The target is a LuxR family transcriptional regulator from Pseudomonadota.

Target sequence: MKSDSAIFSFIENFPTSASLKTADTGKYIANNIHNSIQFGIKNPKDLEGLTIQDVKFNQKDWGIRYAQLIQDLDRSARENKSHVMGRHQFLDDCGEAQVEEMIKFPILGSRGNILGIVTYRNDITRTLPPIEIYRLNRGFYGASESINRVLIYFGIEKYFFAPLTDAQIQFFC

Starting nanobody, numbered sequentially along the chain: QLQLVESGGGLVQAGGSMRLSCAASRNIDNLRMGWHRQAPGKQRELVAKIKYDRTKYADSVKGRFTISRDNTKNTVYLQMNSLKVEDTAVYYCAARGYMGPSAYWGQGTQVTVSS

This is the structural model for those sequences.
């Protein structure tokens, strides 16, 4: 059974979101619990045979754009027969800005044909320095709100008595 | 496939303390975890949430409640101090993806604070 191969075990036990899908149609062959939870799918097996376009995201417009990003990265990995990396910045359902890093690996057969695409994703937001967190928030909020959110994110808002300007944030960071 | 089981609820006197536990059936290291509560006749409300080392609390519990987790046990905790009668509710553990429409919920544990 294909589920006992090394690649299936790798995906199942990967510590963040991981999946395997067909290169030609983008149908999921496997995914782990982390990936299924992020997609709002309770059982990982329920994603099998589906595409990213079949996933029902909380915000429809966001979901359409996300599916397009996924398909663009899949196409790039397939056409180049090499790994690709992408970053996706978004608001979660609580309005907090986040960035995930996505890596896609084509799995090549002995004839150089693509057997599938492995994907894994990791939330890298907490690895970013303050200036990058500010820039992340500026993709979704105005300058004053973004400054406030950076201060709250790092737990330092209590040390500032007035909102900082963009220049002040860049200098401080 | 993710199962969340709350425990630790019960009856406690006002001013007392109680610790709730939420055991997850799988690794939760990279998930947003949280506690919600629903008092009789009210809507379910967020109490506290945790992602990695970042926490957020409802204003009504800030300073009294502490959310934490032990990733080696796949368990999230809610330490509740200085309990008030208003804290009486069913407390639910939740796990959410930040892209998906659904959250995973436990079945809840009753906390009753008596005066």
């Amino acid at each position: 059974m294909k589920s006992d191969s090394a690649i299936f075990s790798f995906i199942e036990n990967f510590p963040t979101s991981a999946s395997l899908k067909t290169a030609d149609t983008g149908k999921y062959i496997a995914n782990n619990i982390h990936n299924s939870i992020q997609f709002g799918i309770k059982n990982p097996k329920d994603l099998e045979g589906l595409t990213i376009q079949d996933v029902k995201f909380n915000q429809k417009d966001w979901g359409i754009r996300y599916a397009q990003l996924i398909q663009d990265l899949d196409r790039s990995a397939r056409e180049n027969k090499s790994h690709v990396m992408g970053r996706h910045q978004f608001l979660d359902d609580c309005g907090e800005a986040q960035v995930e890093e996505m890596i896609k690996f084509p799995i090549l057969g002995s004839r150089g044909n693509i057997l599938g695409i492995v994907t894994y994703r990791n939330d890298i937001t907490r690895t970013l320095p303050p200036i990058e967190i500010y820039r992340l928030n500026r993709g979704f909020y105005g300058a004053s709100e973004s400054i406030n959110r950076v201060l709250i994110y790092f737990g330092i808002e209590k040390y500032f008595f007035a909102p900082l300007t963009d220049a002040q944030i860049q200098f401080f960071c | 496939q993710l199962q969340l089981v709350e425990s630790g609820g019960g009856l406690v006197q006002a001013g007392g303390s109680m610790r709730l536990s939420c055991a997850a059936s799988r690794n939760i290291d990279n998930l947003r975890m949280g506690w919600h509560r629903q008092a009789p006749g009210k809507q379910r409300e967020l109490v506290a949430k945790i992602k990695y080392d970042r926490t957020k609390y409802a204003d009504s519990v800030k300073g009294r409640f502490t959310i934490s987790r032990d990733n080696t046990k796949n368990t999230v905790y809610l330490q509740m101090n200085s309990l008030k009668v208003e804290d009486t509710a069913v407390y639910y553990c939740a796990a959410r993806g930040y892209m998906g429409p659904s959250a995973y919920w436990g079945q809840g544990t009753q906390v009753t604070v008596s005066s």

All structures and outcomes here are computed predictions rather than measurements.

## Variant 1: Arg32Lys and Asp53Glu

The binder's Arg32, in CDR1, forms salt bridges with target Asp92 and Asp93, while Asp53, in CDR2, grazes target Arg126. Set against the starting design, this variant is a weaker predicted binder.

Lys32 keeps the salt bridges and Glu53 remains marginal, so the contacts do not explain the decline. Neither change is kept.

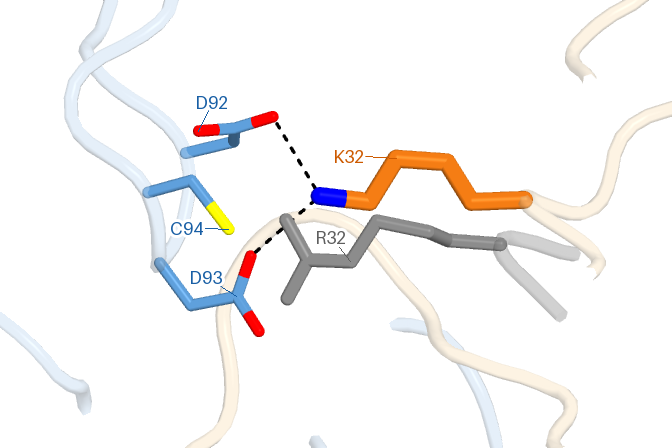
Arg32Lys beside target Asp92, Asp93 and Cys94, with the old side chain gray, the new one orange and target residues blue. These views use one predicted model apiece and draw its polar contacts as dashes; the text follows the consensus of the predictions, so the two can differ.

## Variant 2: Arg32Phe and Pro101Asp

An aromatic ring replaces the salt-bridging Arg32, and aspartate replaces Pro101, a CDR3 residue resting on target Asn58. Calculations indicate that the pair favors complex formation, and it becomes the running best.

Phe32 lies against target Asp92 and Cys94. Asp101 still meets Asn58 and adds packing and a backbone hydrogen bond with target Lys56, plausibly helped by the amide hydrogen that proline lacks. The binder also shifts, rearranging its CDR2 contacts, so neither change can take sole credit.

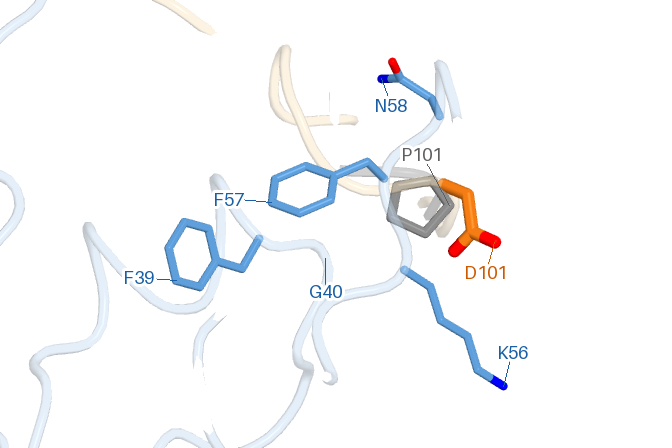
Pro101Asp with target Lys56, Phe57 and Asn58.

## Variant 3: Asn30Phe, Leu31Val and Arg54Lys

In the running best, Asn30 hydrogen-bonds to target Gln38, Leu31 leans on target Ile37, and Arg54 in CDR2 pairs with target Glu96. The predicted effect of replacing them is strongly negative, and the changes are dropped.

No reliable bound arrangement emerges. Losing a polar partner while shortening a neighboring hydrophobic side chain may unseat CDR1, but there are no contacts to confirm this.

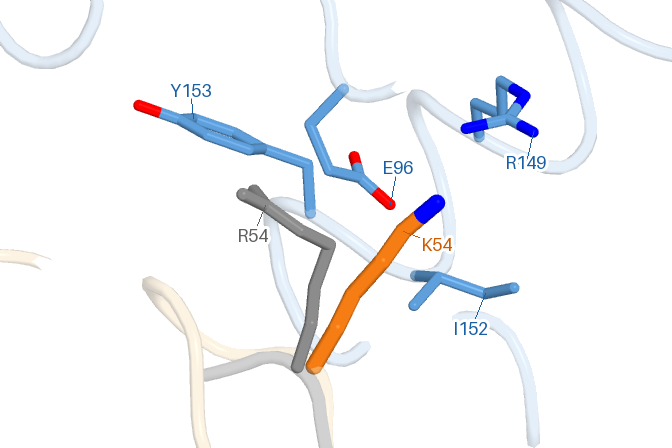
Arg54Lys, laid onto the earlier design's pose, near target Glu96, Arg149, Ile152 and Tyr153.

## Variant 4: Phe32Arg and Ser102Leu

Phe32, against target Asp92 and Cys94, reverts to arginine, while Ser102 in CDR3, against target Gly40, becomes leucine. This variant is predicted to bind more weakly than the running best and is set aside.

Arg32 forms a salt bridge with target Asp93, Leu102 reaches target Gly40 and Lys42, and Asp101 loses its hold on target Lys56. The salt bridge may not repay the lost packing, although the two changes cannot be separated here.

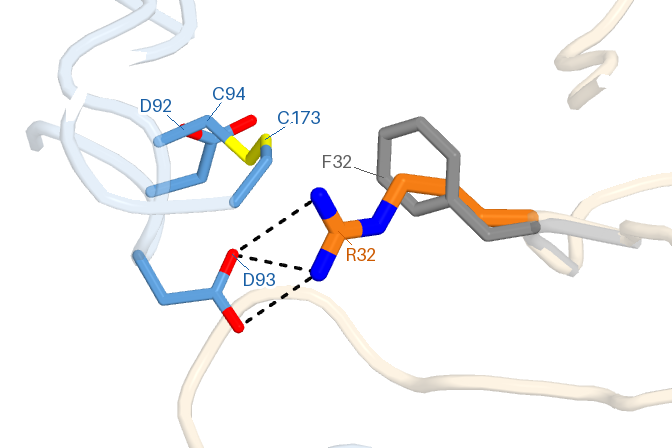
Phe32Arg near target Asp92, Asp93 and Cys94, with the old binder laid onto the new pose.

## Variant 5: Arg26Val and Ser102Leu

The change at Ser102, beside target Gly40, now accompanies one at Arg26, a CDR1 residue lying on target Ile33. Calculations indicate that this combination favors binding, and both changes are carried forward.

Val26 touches target Ile33 and His34, where a compact hydrophobic group may fit better than a long charged one. Leu102 again spans target Gly40 and Lys42. Asp101 again lets go of target Lys56, which suggests that this contact is dispensable and that the previous decline owes more to Phe32Arg.

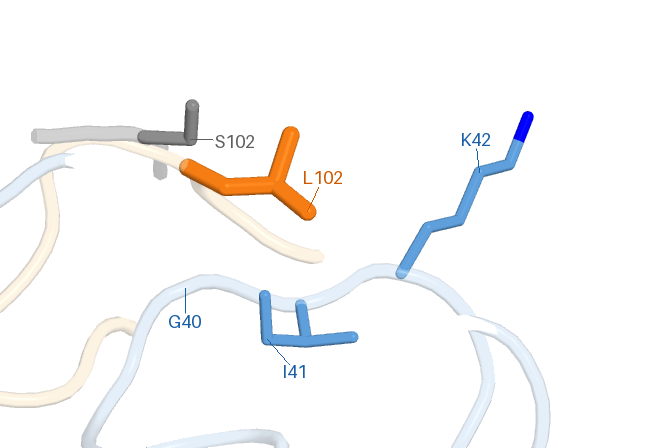
Ser102Leu with target Gly40, Ile41 and Lys42.

## Variant 6: Asp53Lys and Met99Val

Asp53 only brushes target Arg126. Met99, in CDR3, sits among target Phe39, Phe57, Trp62 and Tyr66, with backbone hydrogen bonds to Gln38 and Asn58. The computed effect on binding is negative, and the running best stands.

Val99 touches target Phe57, Trp62 and Phe90 but gives up Phe39, Tyr66 and the bond to Gln38. Lys53 merely grazes target Phe154. A short, branched side chain probably underfills the aromatic pocket, though the charge reversal may also contribute.

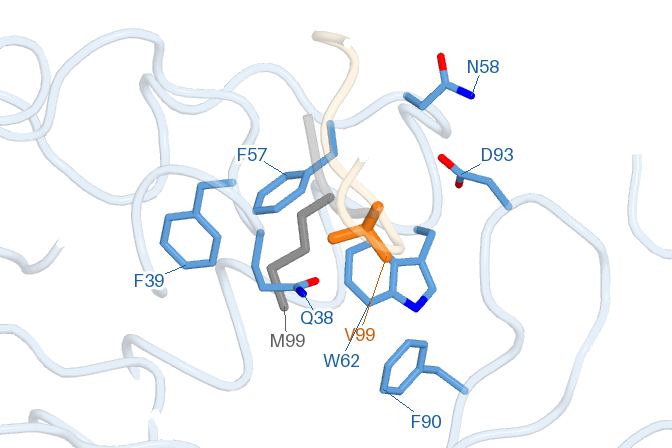
Met99Val among target Gln38, Phe39, Phe57, Trp62 and Phe90.

## Variant 7: Val26Arg, Tyr98Asn and Gly100Ser

Val26 contacts target Ile33 and His34. In CDR3, Tyr98 lies against target Gln38 and Phe90 and hydrogen-bonds to Glu100, while the binder's Gly100 pairs backbones with Gln38. Compared with the running best, the variant is a weaker predicted binder and is not kept.

Arg26 retains only Ile33. Asn98 preserves much of the tyrosine's contact but not the bond to target Glu100, and both Ser100 and Met99 lose their backbone bonds to target Gln38. A loosened CDR3 is a likely cause, though no single change is isolated.

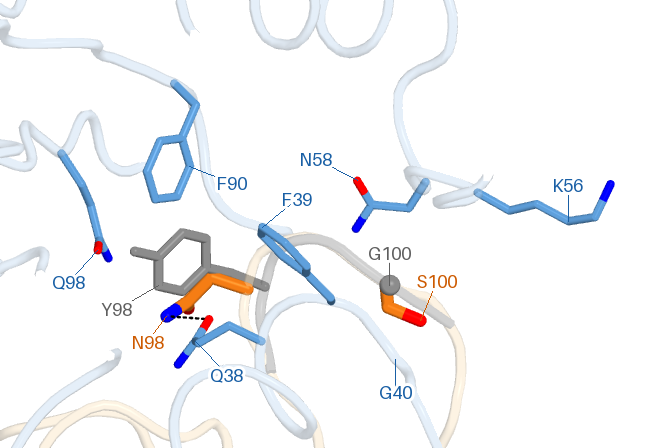
Tyr98Asn and Gly100Ser with target Gln38, Asn58 and Phe90.

## Variant 8: Leu31Met, Met99Tyr and Gly100Tyr

Leu31 rests on target Ile37, Met99 occupies the aromatic pocket, and Gly100 bonds to the backbone of target Gln38. Calculations indicate that these changes strongly disfavor complex formation, so they are discarded.

The binder cannot be placed with confidence. Adjacent tyrosines may crowd a loop that approaches the target closely, especially where glycine has no side chain to accommodate.

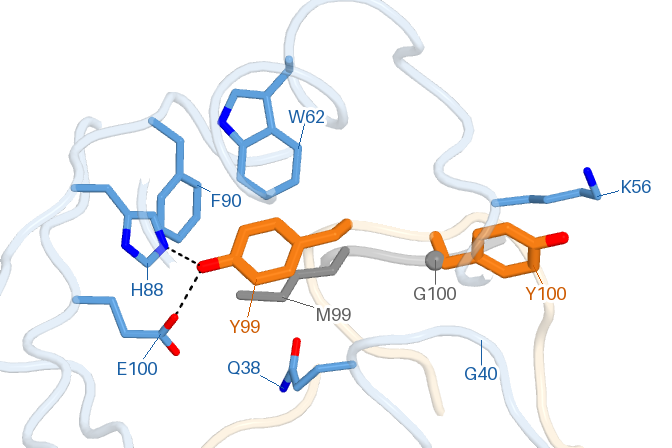
Met99Tyr and Gly100Tyr with target Gln38, Trp62, His88 and Phe90.

## Variant 9: Leu31Met and Tyr104Asp

Leu31 and CDR3's Tyr104 both touch target Ile37. The tyrosine also lies along target Lys42 and hydrogen-bonds to the backbone of Ser36 and Ile41. The modelled effect on binding is negative, and neither change survives.

Met31 still meets Ile37. Asp104 gains a salt bridge with Lys42 but loses Ile37 and the hydrogen bonds. An ion pair, which must compete with water, is probably a poor exchange for the ring's broad contact.

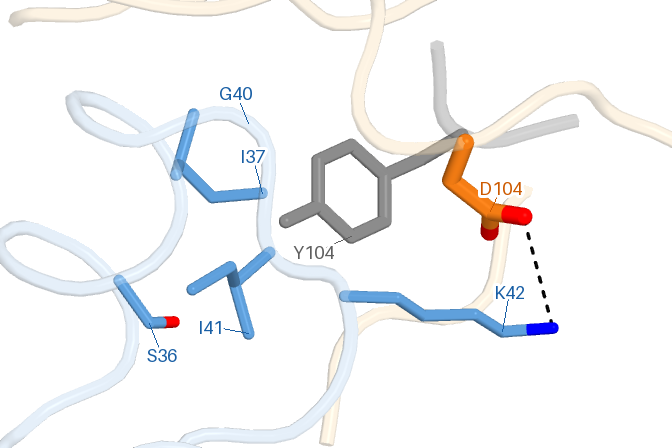
Tyr104Asp with target Ser36, Ile37, Ile41 and Lys42.

## Variant 10: Asn30Asp, Phe32Lys and Tyr98His

Asn30 bonds to target Gln38, Phe32 touches target Asp92, and Tyr98 engages target Gln38, Asn58, Phe90 and Glu100. The variant is predicted to bind about as well as the running best, which stays in place.

Asp30 hydrogen-bonds to target His34 and Gln38 but approaches the like charge of Glu100. Lys32 forms a salt bridge with target Asp93 as the binder's Arg96 loses its own. His98 keeps the tyrosine's hydrogen bonds and Phe90 contact. Gains and losses may simply cancel.

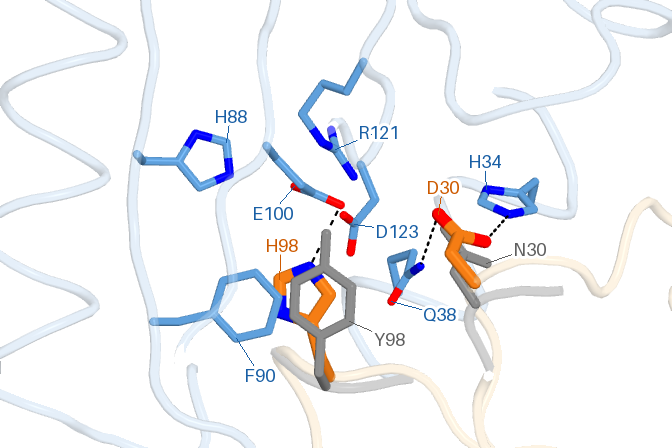
Tyr98His and Asn30Asp with target His34, Gln38, Phe90 and Glu100.

## Variant 11: Asn27His and Gly97Tyr

Asn27, in CDR1, has no lasting target contact, and Gly97, in CDR3, only skims target Ile37 and Gln38. Calculations indicate that the pair greatly disfavors association, and it is left behind.

No dependable complex is obtained. One possibility is that position 97 has no room for a ring, or that the loop needs glycine's backbone freedom. A residue with little direct contact can still matter to shape.

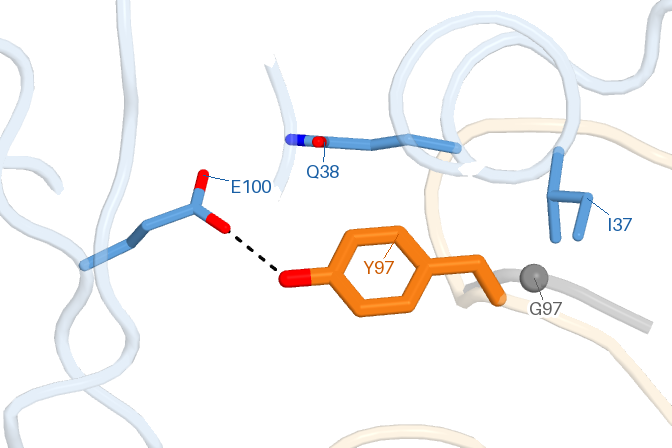
Gly97Tyr with target Ile37, Gln38 and Glu100.

## Variant 12: Leu31Ile, Arg96Gly and Asp101Gly

Leu31 contacts target Ile37, Arg96 in CDR3 forms a salt bridge with target Asp93, and Asp101 rests on target Asn58. The predicted effect on binding is strongly negative, leaving the running best unchanged.

Ile31 reaches target His34 and Ile37, but the glycines make little contact, the salt bridge disappears and the binder shifts. Tyr98 also loses its backbone bond to target Gln38. The new glycines plausibly remove anchors and make CDR3 too flexible.

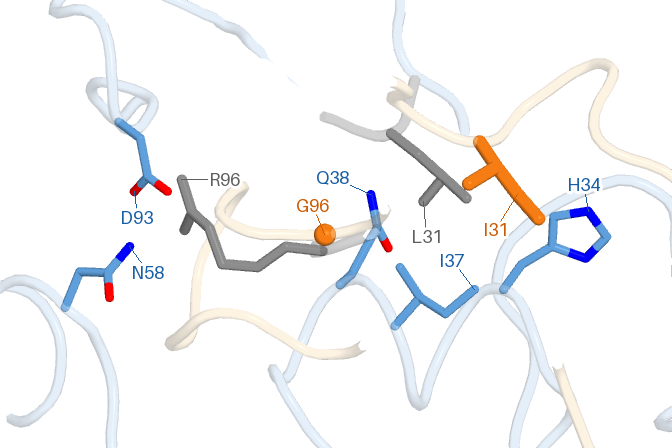
Leu31Ile and Arg96Gly with target His34, Ile37 and Asp93.

## Variant 13: Lys49Met and Met99Phe

Lys49, in CDR2, has no stable partner, while Met99 touches target Phe39, Phe57, Trp62 and Tyr66. Set against the running best, the variant is a roughly equivalent predicted binder and is not adopted.

Met49 only brushes target Cys94 and Cys173. Phe99 keeps the backbone bonds and trades target Tyr66 for packing against Gln38, Phe90 and Glu100. The pocket appears to accept either a long flexible hydrophobic group or a phenyl ring.

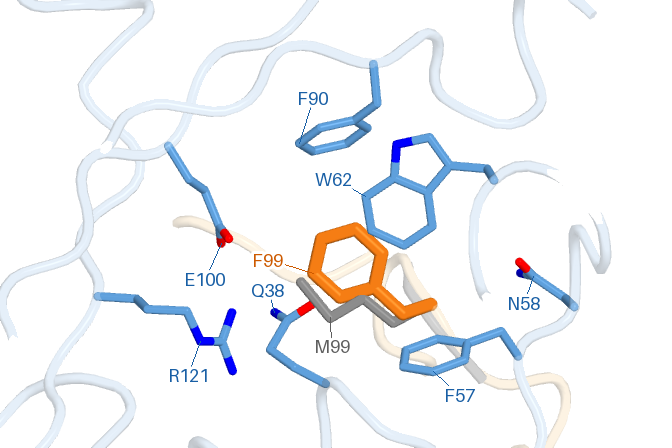
Met99Phe among target Gln38, Phe57, Trp62, Phe90 and Glu100.

## Variant 14: Phe32Lys and Met99Phe

The same pocket change is now paired with replacement of Phe32, which lies on target Asp92. Calculations indicate that the pair is about neutral toward complex formation, and the running best is retained.

Phe99 repeats its contacts, and Lys32 pairs with target Asp93. Lysine has now featured in two neutral variants, so position 32 seems able to tolerate a positive charge despite the earlier result with arginine.

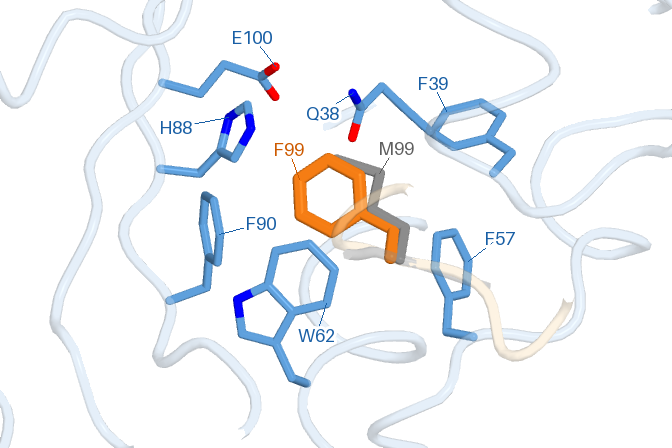
Met99Phe with target Phe39, Phe57, Trp62, His88 and Phe90.

## Variant 15: Asn30Asp, Arg96Lys and Tyr104Phe

Asn30 bonds to target Gln38, and Arg96 pairs with target Asp93. Tyr104 covers target Ile37 and Lys42 while bonding to the nearby backbone. The predicted effect on binding is positive, and all three changes are kept.

Asp30 hydrogen-bonds to target His34, although it sits near the like-charged Glu100. Lys96 preserves the salt bridge and also presses against Asp93. Phe104 gives up the hydrogen bonds but lies against target Ile37, Ile41 and Lys42, suggesting that the ring matters more than the hydroxyl. The credit cannot be divided among the changes.

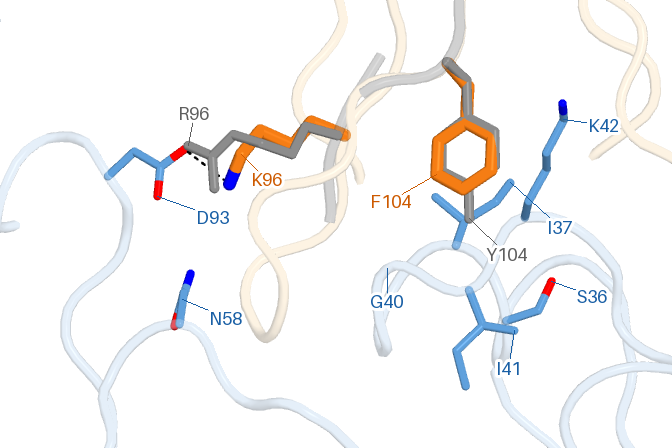
Tyr104Phe and Arg96Lys with target Ile37, Ile41, Lys42 and Asp93.

## What the predictions favor

Variant 15 is the overall best, with far better predicted binding than the start and a confidently modelled interface. It carries Arg26Val, Asn30Asp, Arg32Phe, Arg96Lys, Pro101Asp, Ser102Leu and Tyr104Phe.

Final sequence: QLQLVESGGGLVQAGGSMRLSCAASVNIDDLFMGWHRQAPGKQRELVAKIKYDRTKYADSVKGRFTISRDNTKNTVYLQMNSLKVEDTAVYYCAAKGYMGDLAFWGQGTQVTVSS

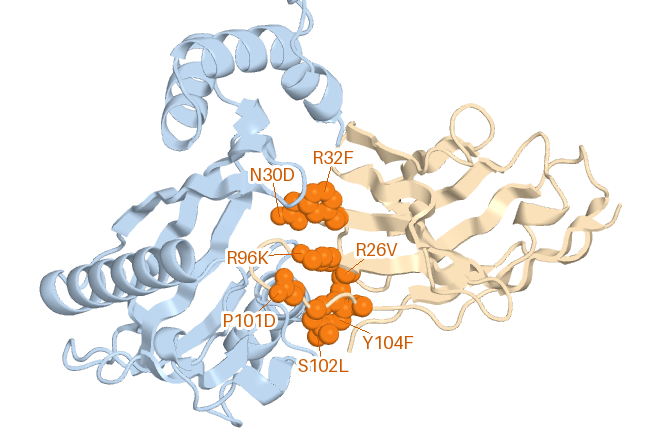
The final complex, with the target pale blue, the binder pale orange and side chains that differ from the start as orange spheres.

The predictions favor an interface centered on CDR3, whose backbone bonds to target Gln38 and Asn58. Binder position 99 suits methionine or phenylalanine in the aromatic pocket, and position 98 a polar ring, tyrosine or apparently histidine, that reaches target Glu100. A positive charge at 96 complements target Asp93, and an aromatic ring at 104 covers target Ile37 and Lys42.

Around this core, the best design sets Val26, Asp30 and Leu31 along the target helix bearing Ile33, His34 and Ile37. Leu102 meets target Gly40 and Lys42, while Phe32 rests on the target's acidic loop, where lysine also seems tolerated.

The predictions argue against short side chains at binder positions 98 and 99, aspartate at 104, glycines at 96 and 101, and added bulk at Gly97 or Gly100. Each preference is an inference from changes made in combination.